A phenylalanine on a helix of the target, surrounded by leucine and methionine side chains and flanked by a lysine, marked the site addressed by this nanobody. The target was a DUF1311 domain-containing protein from Acinetobacter. All structures and outcomes described here were predicted by a model and remain unverified by experiment.

Target sequence: MKKQTWTLLCLSLFLSTLSYAETTKLTQAQYDQKMAEYTATVNSTKTVLDAKDNPATATEMKTAFCQRMDAYHQIAALSKANIELSTASVMLMVANRYLDQQEKSLTDAGMNESAFCPTAKALNVEDTK

Starting nanobody sequence: EVQLLESGGGEVQPGGSLRLSCAASGFTLGRYTMSWYRQAPGKQREWVSVILYFGDTNYAESVKGRFTISRDNAKNTLYLQMSSLRAEDTAVYYCAKPRLNAVSVRESLVDYWGQGTLVTVKP

Predicted structure:
């Protein structure tokens, strides 16, 4: 029995339940799959947040905002941890630009992401900069 | 074409109350972050209050606890309930719609202003 495989499973469960700021070394294929998943999450929020005529409620827009912010936090964290992989530096730059723009907008209003988004409280967003 | 029309201003005694309205047309108000600003005679325009497109609100420290921003999406109208009014609240009040529906209150990002409504709190 290979005891190392059980250690990896424990680390995987820990990452899925406790922190978005955890670093994980990935292969190029694993990285590409994660980026596709988080990009799909960002795209799924566009019909709620970016459509002029969509009849979204305030609660639906808040949920979509927090999902989009979480996806960009994950893109930034994984890209930083895997900066040597193809596209990682561009993905990090794009994610950080978006997150910085949102932080500045909230700060201008005297607010912060953790006031609205449960996952931001768990993530400790300062560590992703 | 976007239009914003403020109303509800007037003269009031110190400690009095007023409710300002901002009727919006040409866009769905409830999908945008909306703000109130004011400009006192001889002063720069200053931010007063914001309601984010997802419904959360905030206020300038000088009005916190006395003013309440709200909206009625069925009427496409923004409100500012003002109470415990003071002489320093005397100003022209403007509602503002940003160019982006982001969570910004920066004046430089305001796309449309109303014409303003005058609030006068007598000394």
């Amino acid at each position: 029995m290979k005891k190392q495989t059980w250690t990896l499973l424990c680390l995987s469960l820990f990452l899925s339940t406790l922190s978005y700021a955890e670093t994980t070394k990935l292969t190029q294929a694993q990285y590409d799959q994660k980026m596709a998943e988080y990009t799909a999450t960002v795209n799924s929020t566009k019909t709620v947040l970016d459509a002029k005529d969509n009849p979204a409620t305030a609660t639906e827009m808040k949920t979509a905002f927090c999902q989009r912010m979480d996806a960009y936090h994950q893109i930034a964290a994984l890209s930083k941890a895997n900066i040597e992989l193809s596209t990682a530096s561009v993905m990090l730059m794009v994610a950080n630009r978006y997150l910085d723009q949102q932080e500045k907008s909230l700060t201008d209003a005297g607010m912060n992401e953790s006031a609205f988004c449960p996952t931001a409280k768990a993530l400790n967003v300062e560590d992703t900069k | 074409e976007v239009q914003l029309l403020e109303s509800g201003g007037g003269e009031v005694q110190p400690g009095g109350s007023l409710r300002l309205s901002c009727a919006a047309s040409g866009f769905t108000l409830g999908r945008y972050t909306m703000s109130w600003y004011r400009q006192a005679p001889g002063k720069q325009r200053e931010w007063v209050s914001v309601i984010l497109y997802f419904g959360d609100t905030n206020y300038a420290e000088s009005v916190k606890g006395r003013f309440t921003i709200s909206r009625d999406n069925a009427k496409n109208t923004l409100y500012l309930q003002m109470s415990s009014l003071r002489a320093e609240d005397t100003a022209v009040y403007y509602c503002a719609k940003p160019r982006l529906n982001a969570v910004s209150v920066r004046e430089s990002l305001v796309d449309y202003w109303g014409q303003g409504t005058l609030v006068t709190v007598k000394p």

Residues were numbered sequentially along each chain, without an antibody scheme. At the start, the binder's CDR2 placed Phe54 against target Met61, Lys62, Phe65 and Phe116, with further contacts from CDR1 and CDR3. Each mutant was compared with its parent sequence, the best design up to that point.

## Mutant 1

The N101Y/S104T mutant was predicted to bind less well. In the parent's CDR3, Asn101 had hydrogen-bonded to the backbone of target Leu49, and Ser104 had rested against target Ser105. The mutant could not be placed reliably, leaving the cause open, and neither swap was kept.

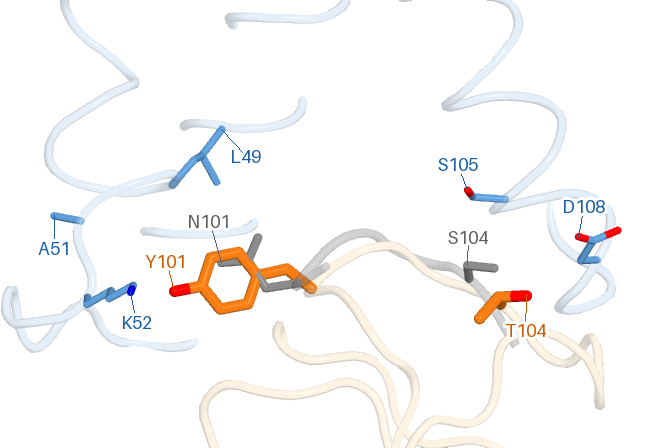
N101Y and S104T near target Leu49 and Ser105, with old side chains gray, new ones orange and target residues blue. Each close-up shows one of several predicted models, with close polar atoms joined by dashes; some don't hold up in repeat predictions, and the text doesn't count them.

## Mutant 2

Under D56M, N58T and V105A, modelled binding was far worse. Methionine could not reproduce the salt bridge from binder Asp56 to target Lys62, a plausible cost. However, binder Asn58 and Val105, both contacting target Ala109, changed too, and no dependable complex emerged.

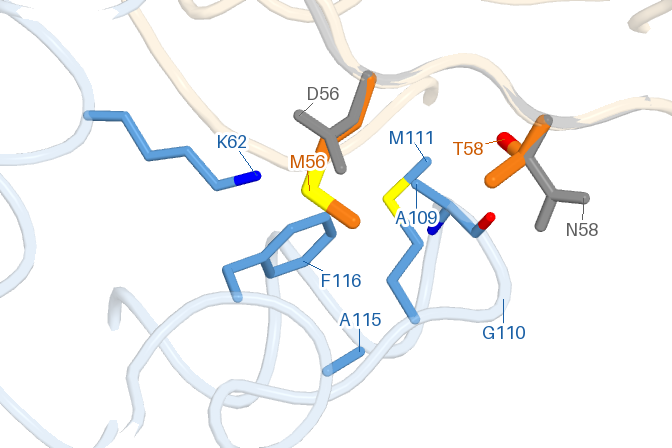
D56M and N58T, overlaid on the parent's pose, near target Lys62, Ala109 and Met111.

## Mutant 3

The affinity of R31S/D56M/N101Y was estimated to be far below the parent's. Arg31 in CDR1 had hydrogen-bonded to the backbone of target Val48, Ala51 and Asn54, a span probably beyond serine. The charge that paired with target Lys62 was also removed, and the pose was uncertain.

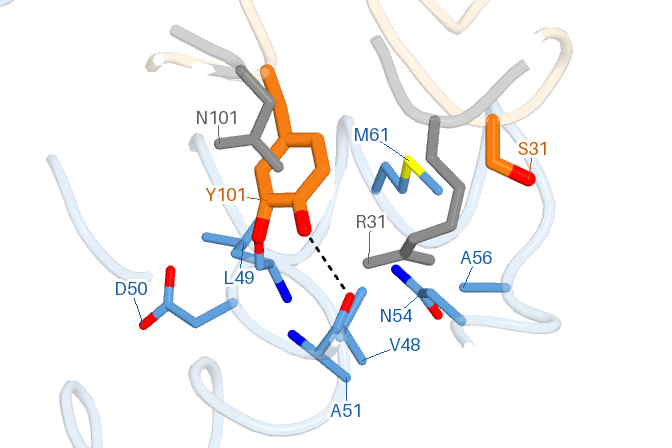
R31S and N101Y beside target Val48, Leu49, Ala51 and Asn54.

## Mutant 4

For L52T, N58K and V103I, the computed verdict was strongly detrimental. Binder Leu52 and Asn58 had both lain against target Met111, and Val103 against target Ser105 and Leu106. Threonine may have covered the methionine poorly, but without a reliable structure no swap could be singled out.

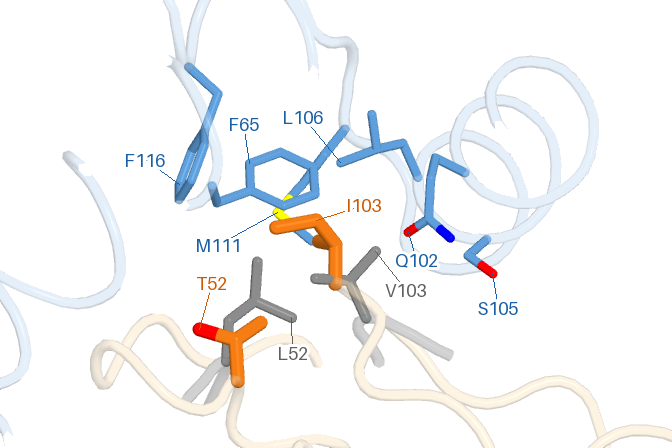
V103I and L52T with target Ser105, Leu106 and Met111.

## Mutant 5

With Y53F and D56F, predicted binding weakened. Binder Tyr53, which had contacted target Leu49 and Met61, lost only its hydroxyl, whereas position 56 lost the charge facing target Lys62. An extra ring may have been poor compensation, although the new contacts were unresolved.

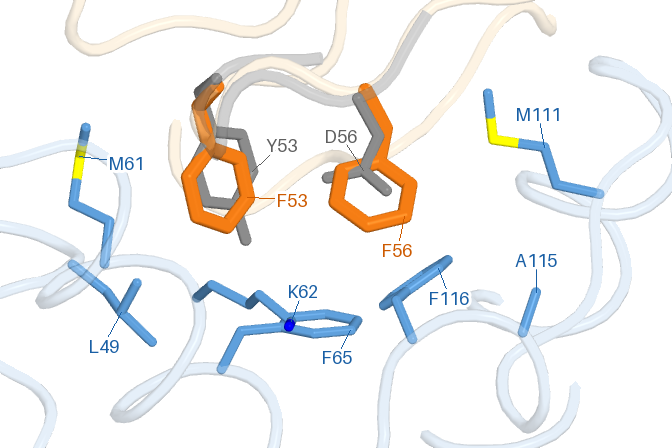
Y53F and D56F among target Leu49, Met61, Lys62 and Phe116.

## Mutant 6

Estimated affinity fell sharply for N58L/S104T. Binder Asn58 had hydrogen-bonded to the backbone of target Ala109 and Gly110, which the similarly sized but nonpolar leucine side chain cannot do. No trustworthy pose was obtained, and S104T may have contributed.

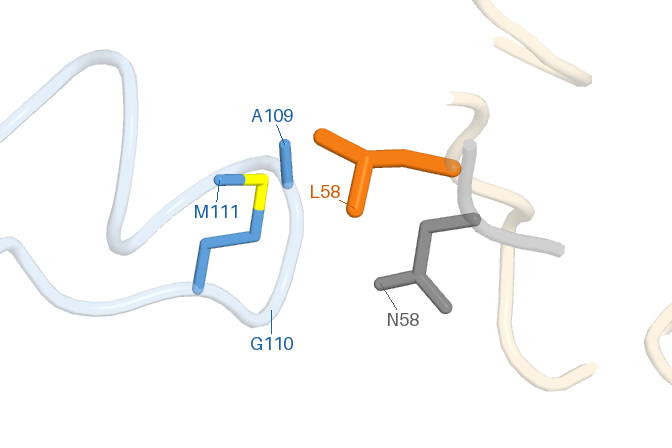
N58L beside target Ala109, Gly110 and Met111.

## Mutant 7

The R31W/L52W pair was predicted to be highly damaging. Bulky, rigid tryptophans replaced the arginine that bonded to the target's backbone and the leucine next to target Met111. Lost hydrogen bonds and crowding were both possible, but the complex was too uncertain to distinguish them.

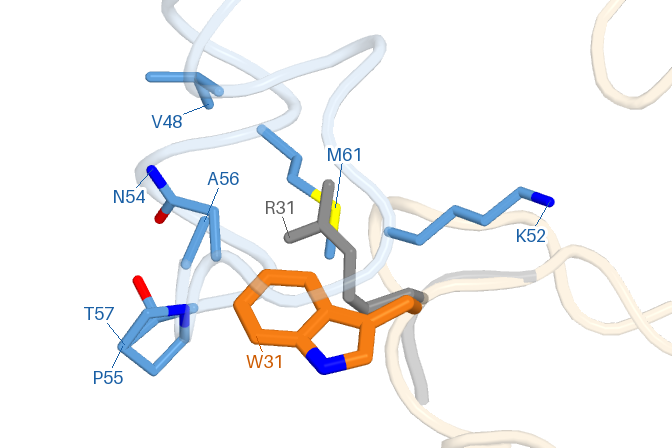
R31W, overlaid on the parent's pose, near target Val48, Asn54 and Met61.

## Mutant 8

Under F54Y and R106L, computed binding was much poorer. The first swap added a hydroxyl to a ring in largely nonpolar surroundings, and the second removed CDR3's salt bridge to target Asp108. Either could have mattered, and the model settled on no clear arrangement.

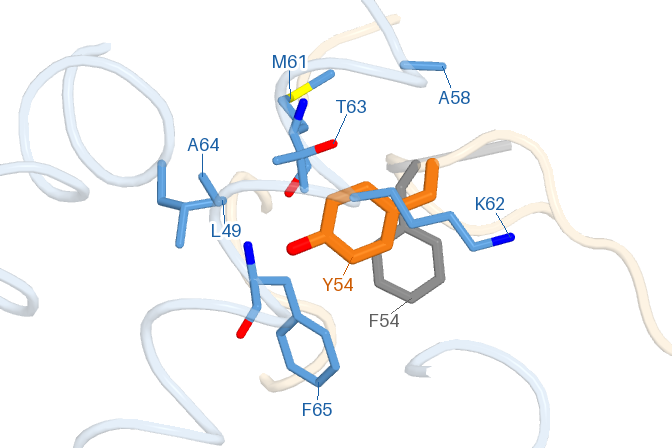
F54Y, overlaid on the parent's pose, with target Met61, Lys62 and Phe65.

## Mutant 9

The expected affinity of V105S/R106K was lower than the parent's. Lysine preserved the positive charge, though not arginine's geometry, while serine gave up the nonpolar surface that binder Val105 had presented to target Asp108 and Ala109. The pose was doubtful, and the starting design remained the parent sequence.

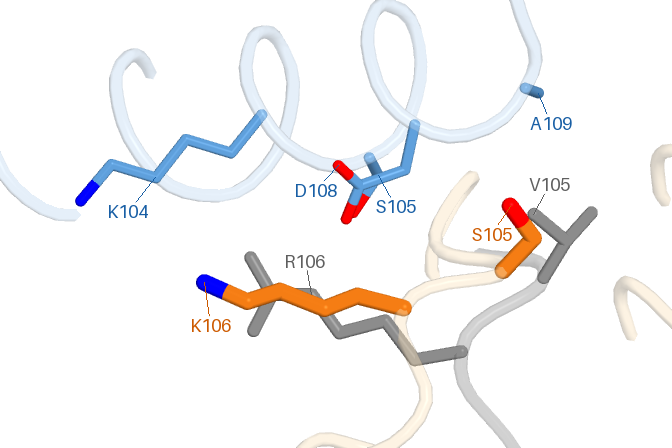
V105S and R106K near target Lys104, Asp108 and Ala109.

## Mutant 10

For N101G and V103I, the predicted effect was strongly beneficial. Binder Gly101 made no lasting contact, forfeiting the hydrogen bond to target Leu49, while Ile103 retained valine's contacts with target Ser105 and Leu106. Binder Leu100 newly reached target Lys52.

Glycine may have let CDR3 settle differently, and the larger isoleucine may have fitted more closely, but their contributions were not separated. Both swaps entered the parent sequence.

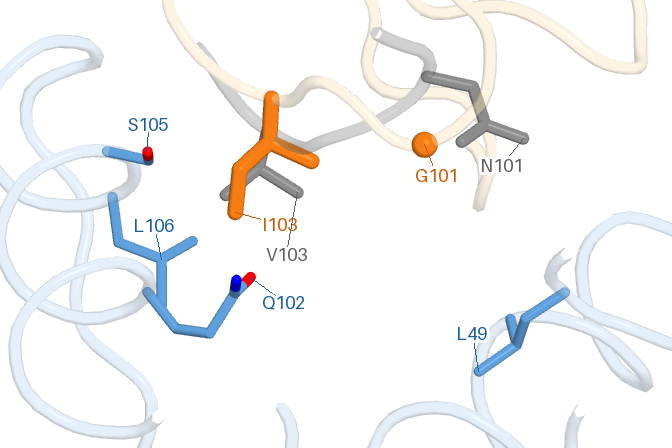
V103I and N101G with target Leu49, Ser105 and Leu106.

## Mutant 11

With F54V, L100D and V105L, modelled binding deteriorated greatly. Valine removed the binder's ring from beside target Phe65. Binder Leu100 had lain along target Asp50, Ala51 and Lys52, where an aspartate might have been repelled by Asp50. No reliable pose was available to test either explanation.

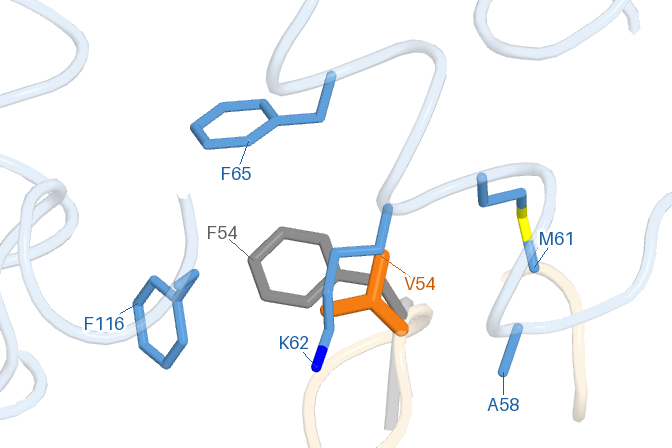
F54V, overlaid on the parent's pose, among target Met61, Phe65 and Phe116.

## Mutant 12

The affinity of L52I/I103L/V105G was estimated to be below the parent's. Binder Ile52 added a contact with target Phe116, and Leu103 exchanged target Ser105 for Phe65, leaving binder Ser104 to meet that serine. Gly105, however, lost valine's hold on target Asp108 and Ala109, which may have outweighed the gains.

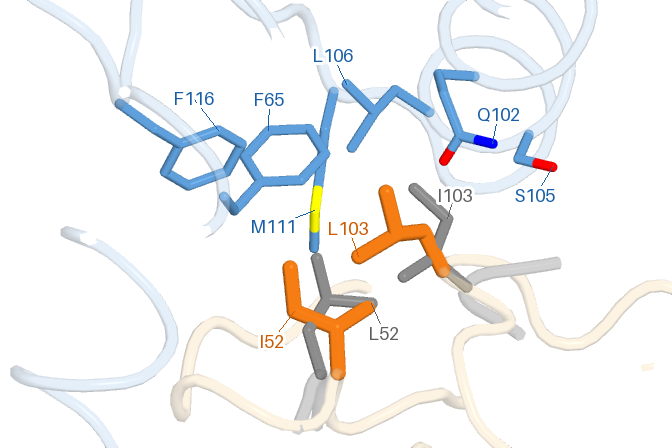
I103L and L52I near target Phe65, Leu106, Met111 and Phe116.

## Mutant 13

Together, Y53F, G55A and R106Y were computed to be very detrimental. Binder Arg106 had sat near the like-charged target Lys104 but paired with Asp108, so tyrosine removed an attraction along with a possible repulsion. The two small CDR2 changes could also have mattered, since the mutant's placement was unresolved.

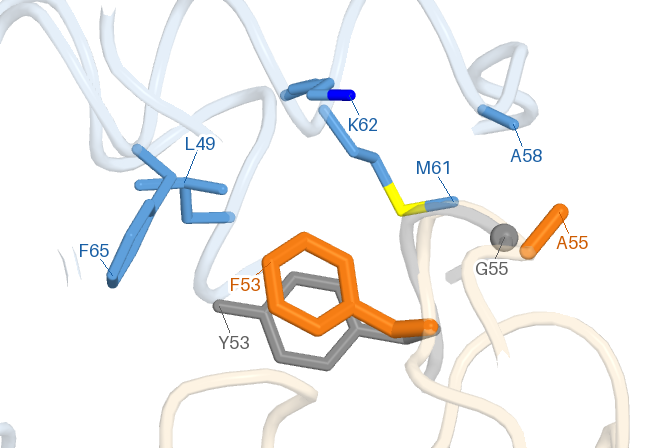
Y53F and G55A beside target Leu49, Ala58 and Met61.

## Mutant 14

Under Y53M and N58K, predicted binding was worse. Binder Met53 only grazed target Leu49 and Met61, against which the tyrosine ring had packed. Lys58 kept the backbone hydrogen bond to target Gly110 but lost that to Ala109. Its added packing on target Gly110 and Met111, and new contacts from binder Ser104 to target Ser105 and Asp108, apparently did not compensate.

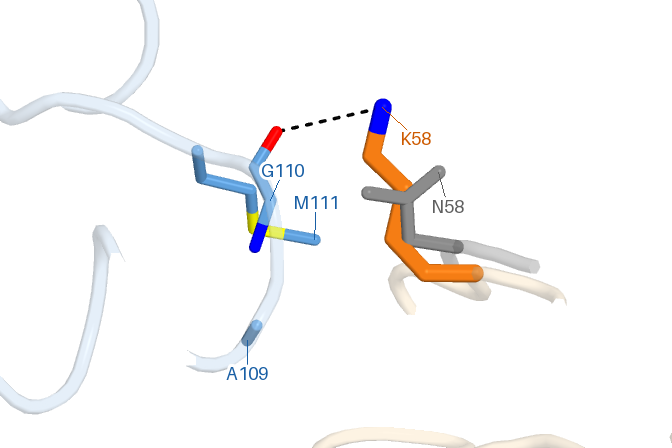
N58K with target Ala109, Gly110 and Met111.

## Mutant 15

Estimated affinity for V50T/Y53N/F54N lay far below the parent's. Binder Val50 had only brushed the target, so the likelier cause was the replacement of both CDR2 rings by small amides, ill suited to target Leu49, Met61 and Phe65. The complex could not be modelled with confidence.

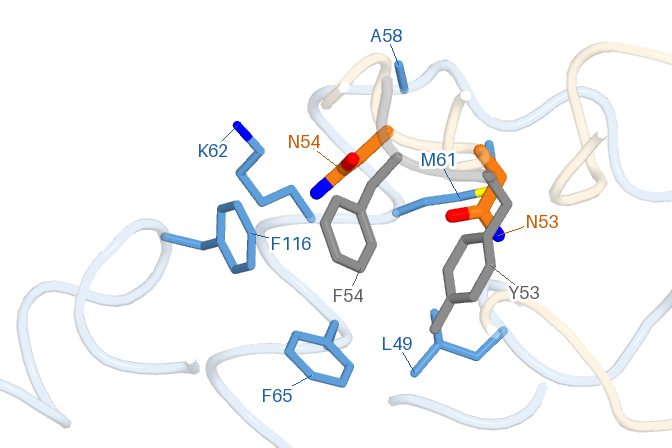
F54N and Y53N, overlaid on the parent's pose, near target Leu49, Met61 and Phe65.

## Mutant 16

The prediction for R31Y, F54M and S104Q was strongly unfavorable. Binder Ser104 had made little contact, whereas Arg31 and Phe54 had engaged the target extensively. Losing the arginine's hydrogen bonds or the phenyl ring probably mattered more, though no firm pose supported this.

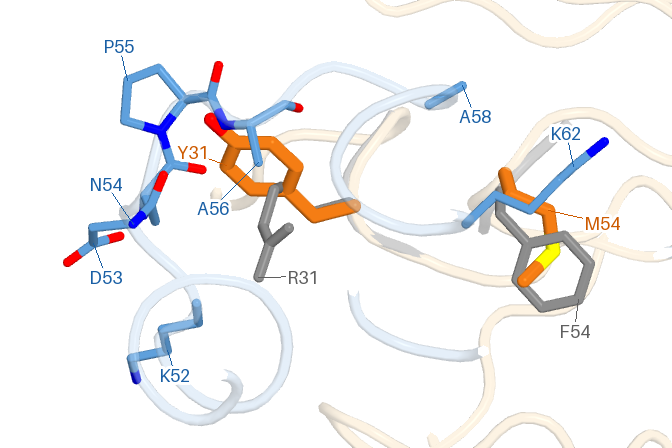
R31Y and F54M, overlaid on the parent's pose, with target Asn54, Ala58 and Lys62.

## Mutant 17

With G55D, T57L and I103L, modelled binding improved. Binder Asp55 packed against target Ala58, which glycine had scarcely reached, while Leu57 remained marginal to target Met111. Leu103 again traded target Ser105 for Phe65, and binder Arg106 ceased packing against target Asp108.

Because I103L had also appeared in the less favorable mutant 12, its contact with Phe65 was no guarantee of a gain. All three swaps were carried forward.

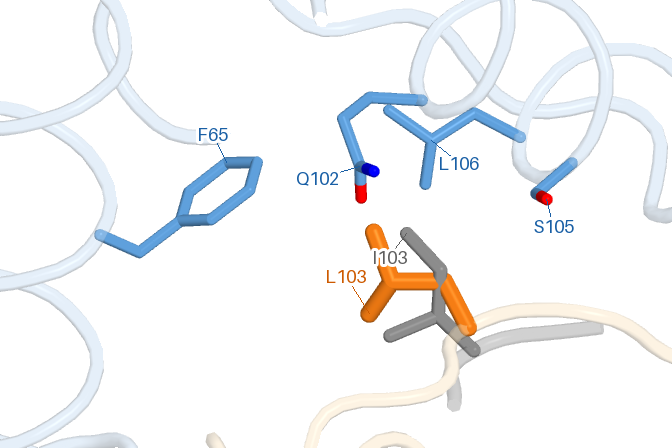
I103L among target Phe65, Gln102, Ser105 and Leu106.

## Mutant 18

The affinity of P98N/L103I/L109A was estimated to be higher than the parent's. The restored binder Ile103 now touched target Phe65, Ser105 and Leu106 together. Binder positions 98 and 109 had no persistent target contact before or after, so any effect of theirs was presumably indirect, perhaps through the shape of CDR3. These swaps were retained.

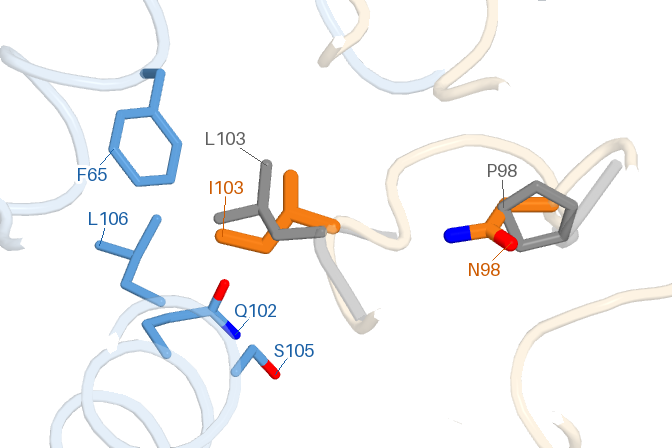
L103I and P98N, shown with target Phe65, Ser105 and Leu106.

## The resulting interface

Mutant 18 was the best design overall, with a confidently modelled interface and predicted binding far better than at the start. It carried G55D, T57L, P98N, N101G, V103I and L109A.

Final sequence: EVQLLESGGGEVQPGGSLRLSCAASGFTLGRYTMSWYRQAPGKQREWVSVILYFDDLNYAESVKGRFTISRDNAKNTLYLQMSSLRAEDTAVYYCAKNRLGAISVRESAVDYWGQGTLVTVKP

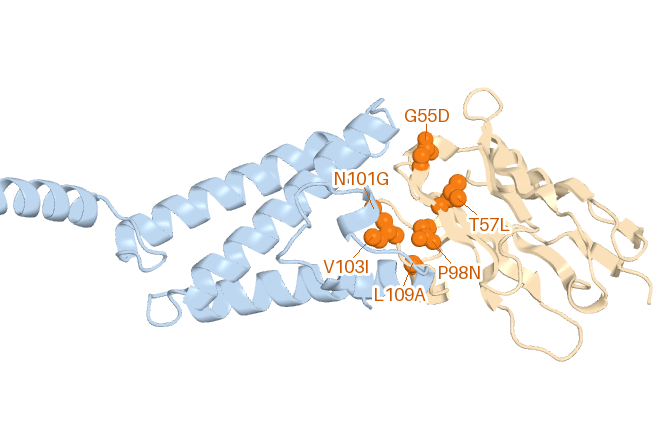
The final complex, with the target pale blue, the binder pale orange and side chains differing from the start as orange spheres.

The predictions favored a nonpolar core in the interface: aromatic Tyr53 and Phe54 from the binder over target Leu49, Met61, Phe65 and Phe116, and Leu52 against target Met111. In CDR3 they favored aliphatic side chains, with Leu100 along target residues 50 to 52, Ile103 at target Phe65 and Leu106, and Val105 at target Asp108 and Ala109. Binder Gly101 and Asp55 accompanied gains, although neither was tested alone.

Around this core, the preferred designs kept binder Arg31 and Asn58 for hydrogen bonds to the target's backbone, an acid at position 56 for target Lys62, and arginine at 106 for target Asp108. Since every mutant combined several swaps, these assignments remained inferences. On that evidence, the changes to avoid were removing these polar partners, replacing the CDR2 rings, and making the nonpolar contact residues smaller or more polar.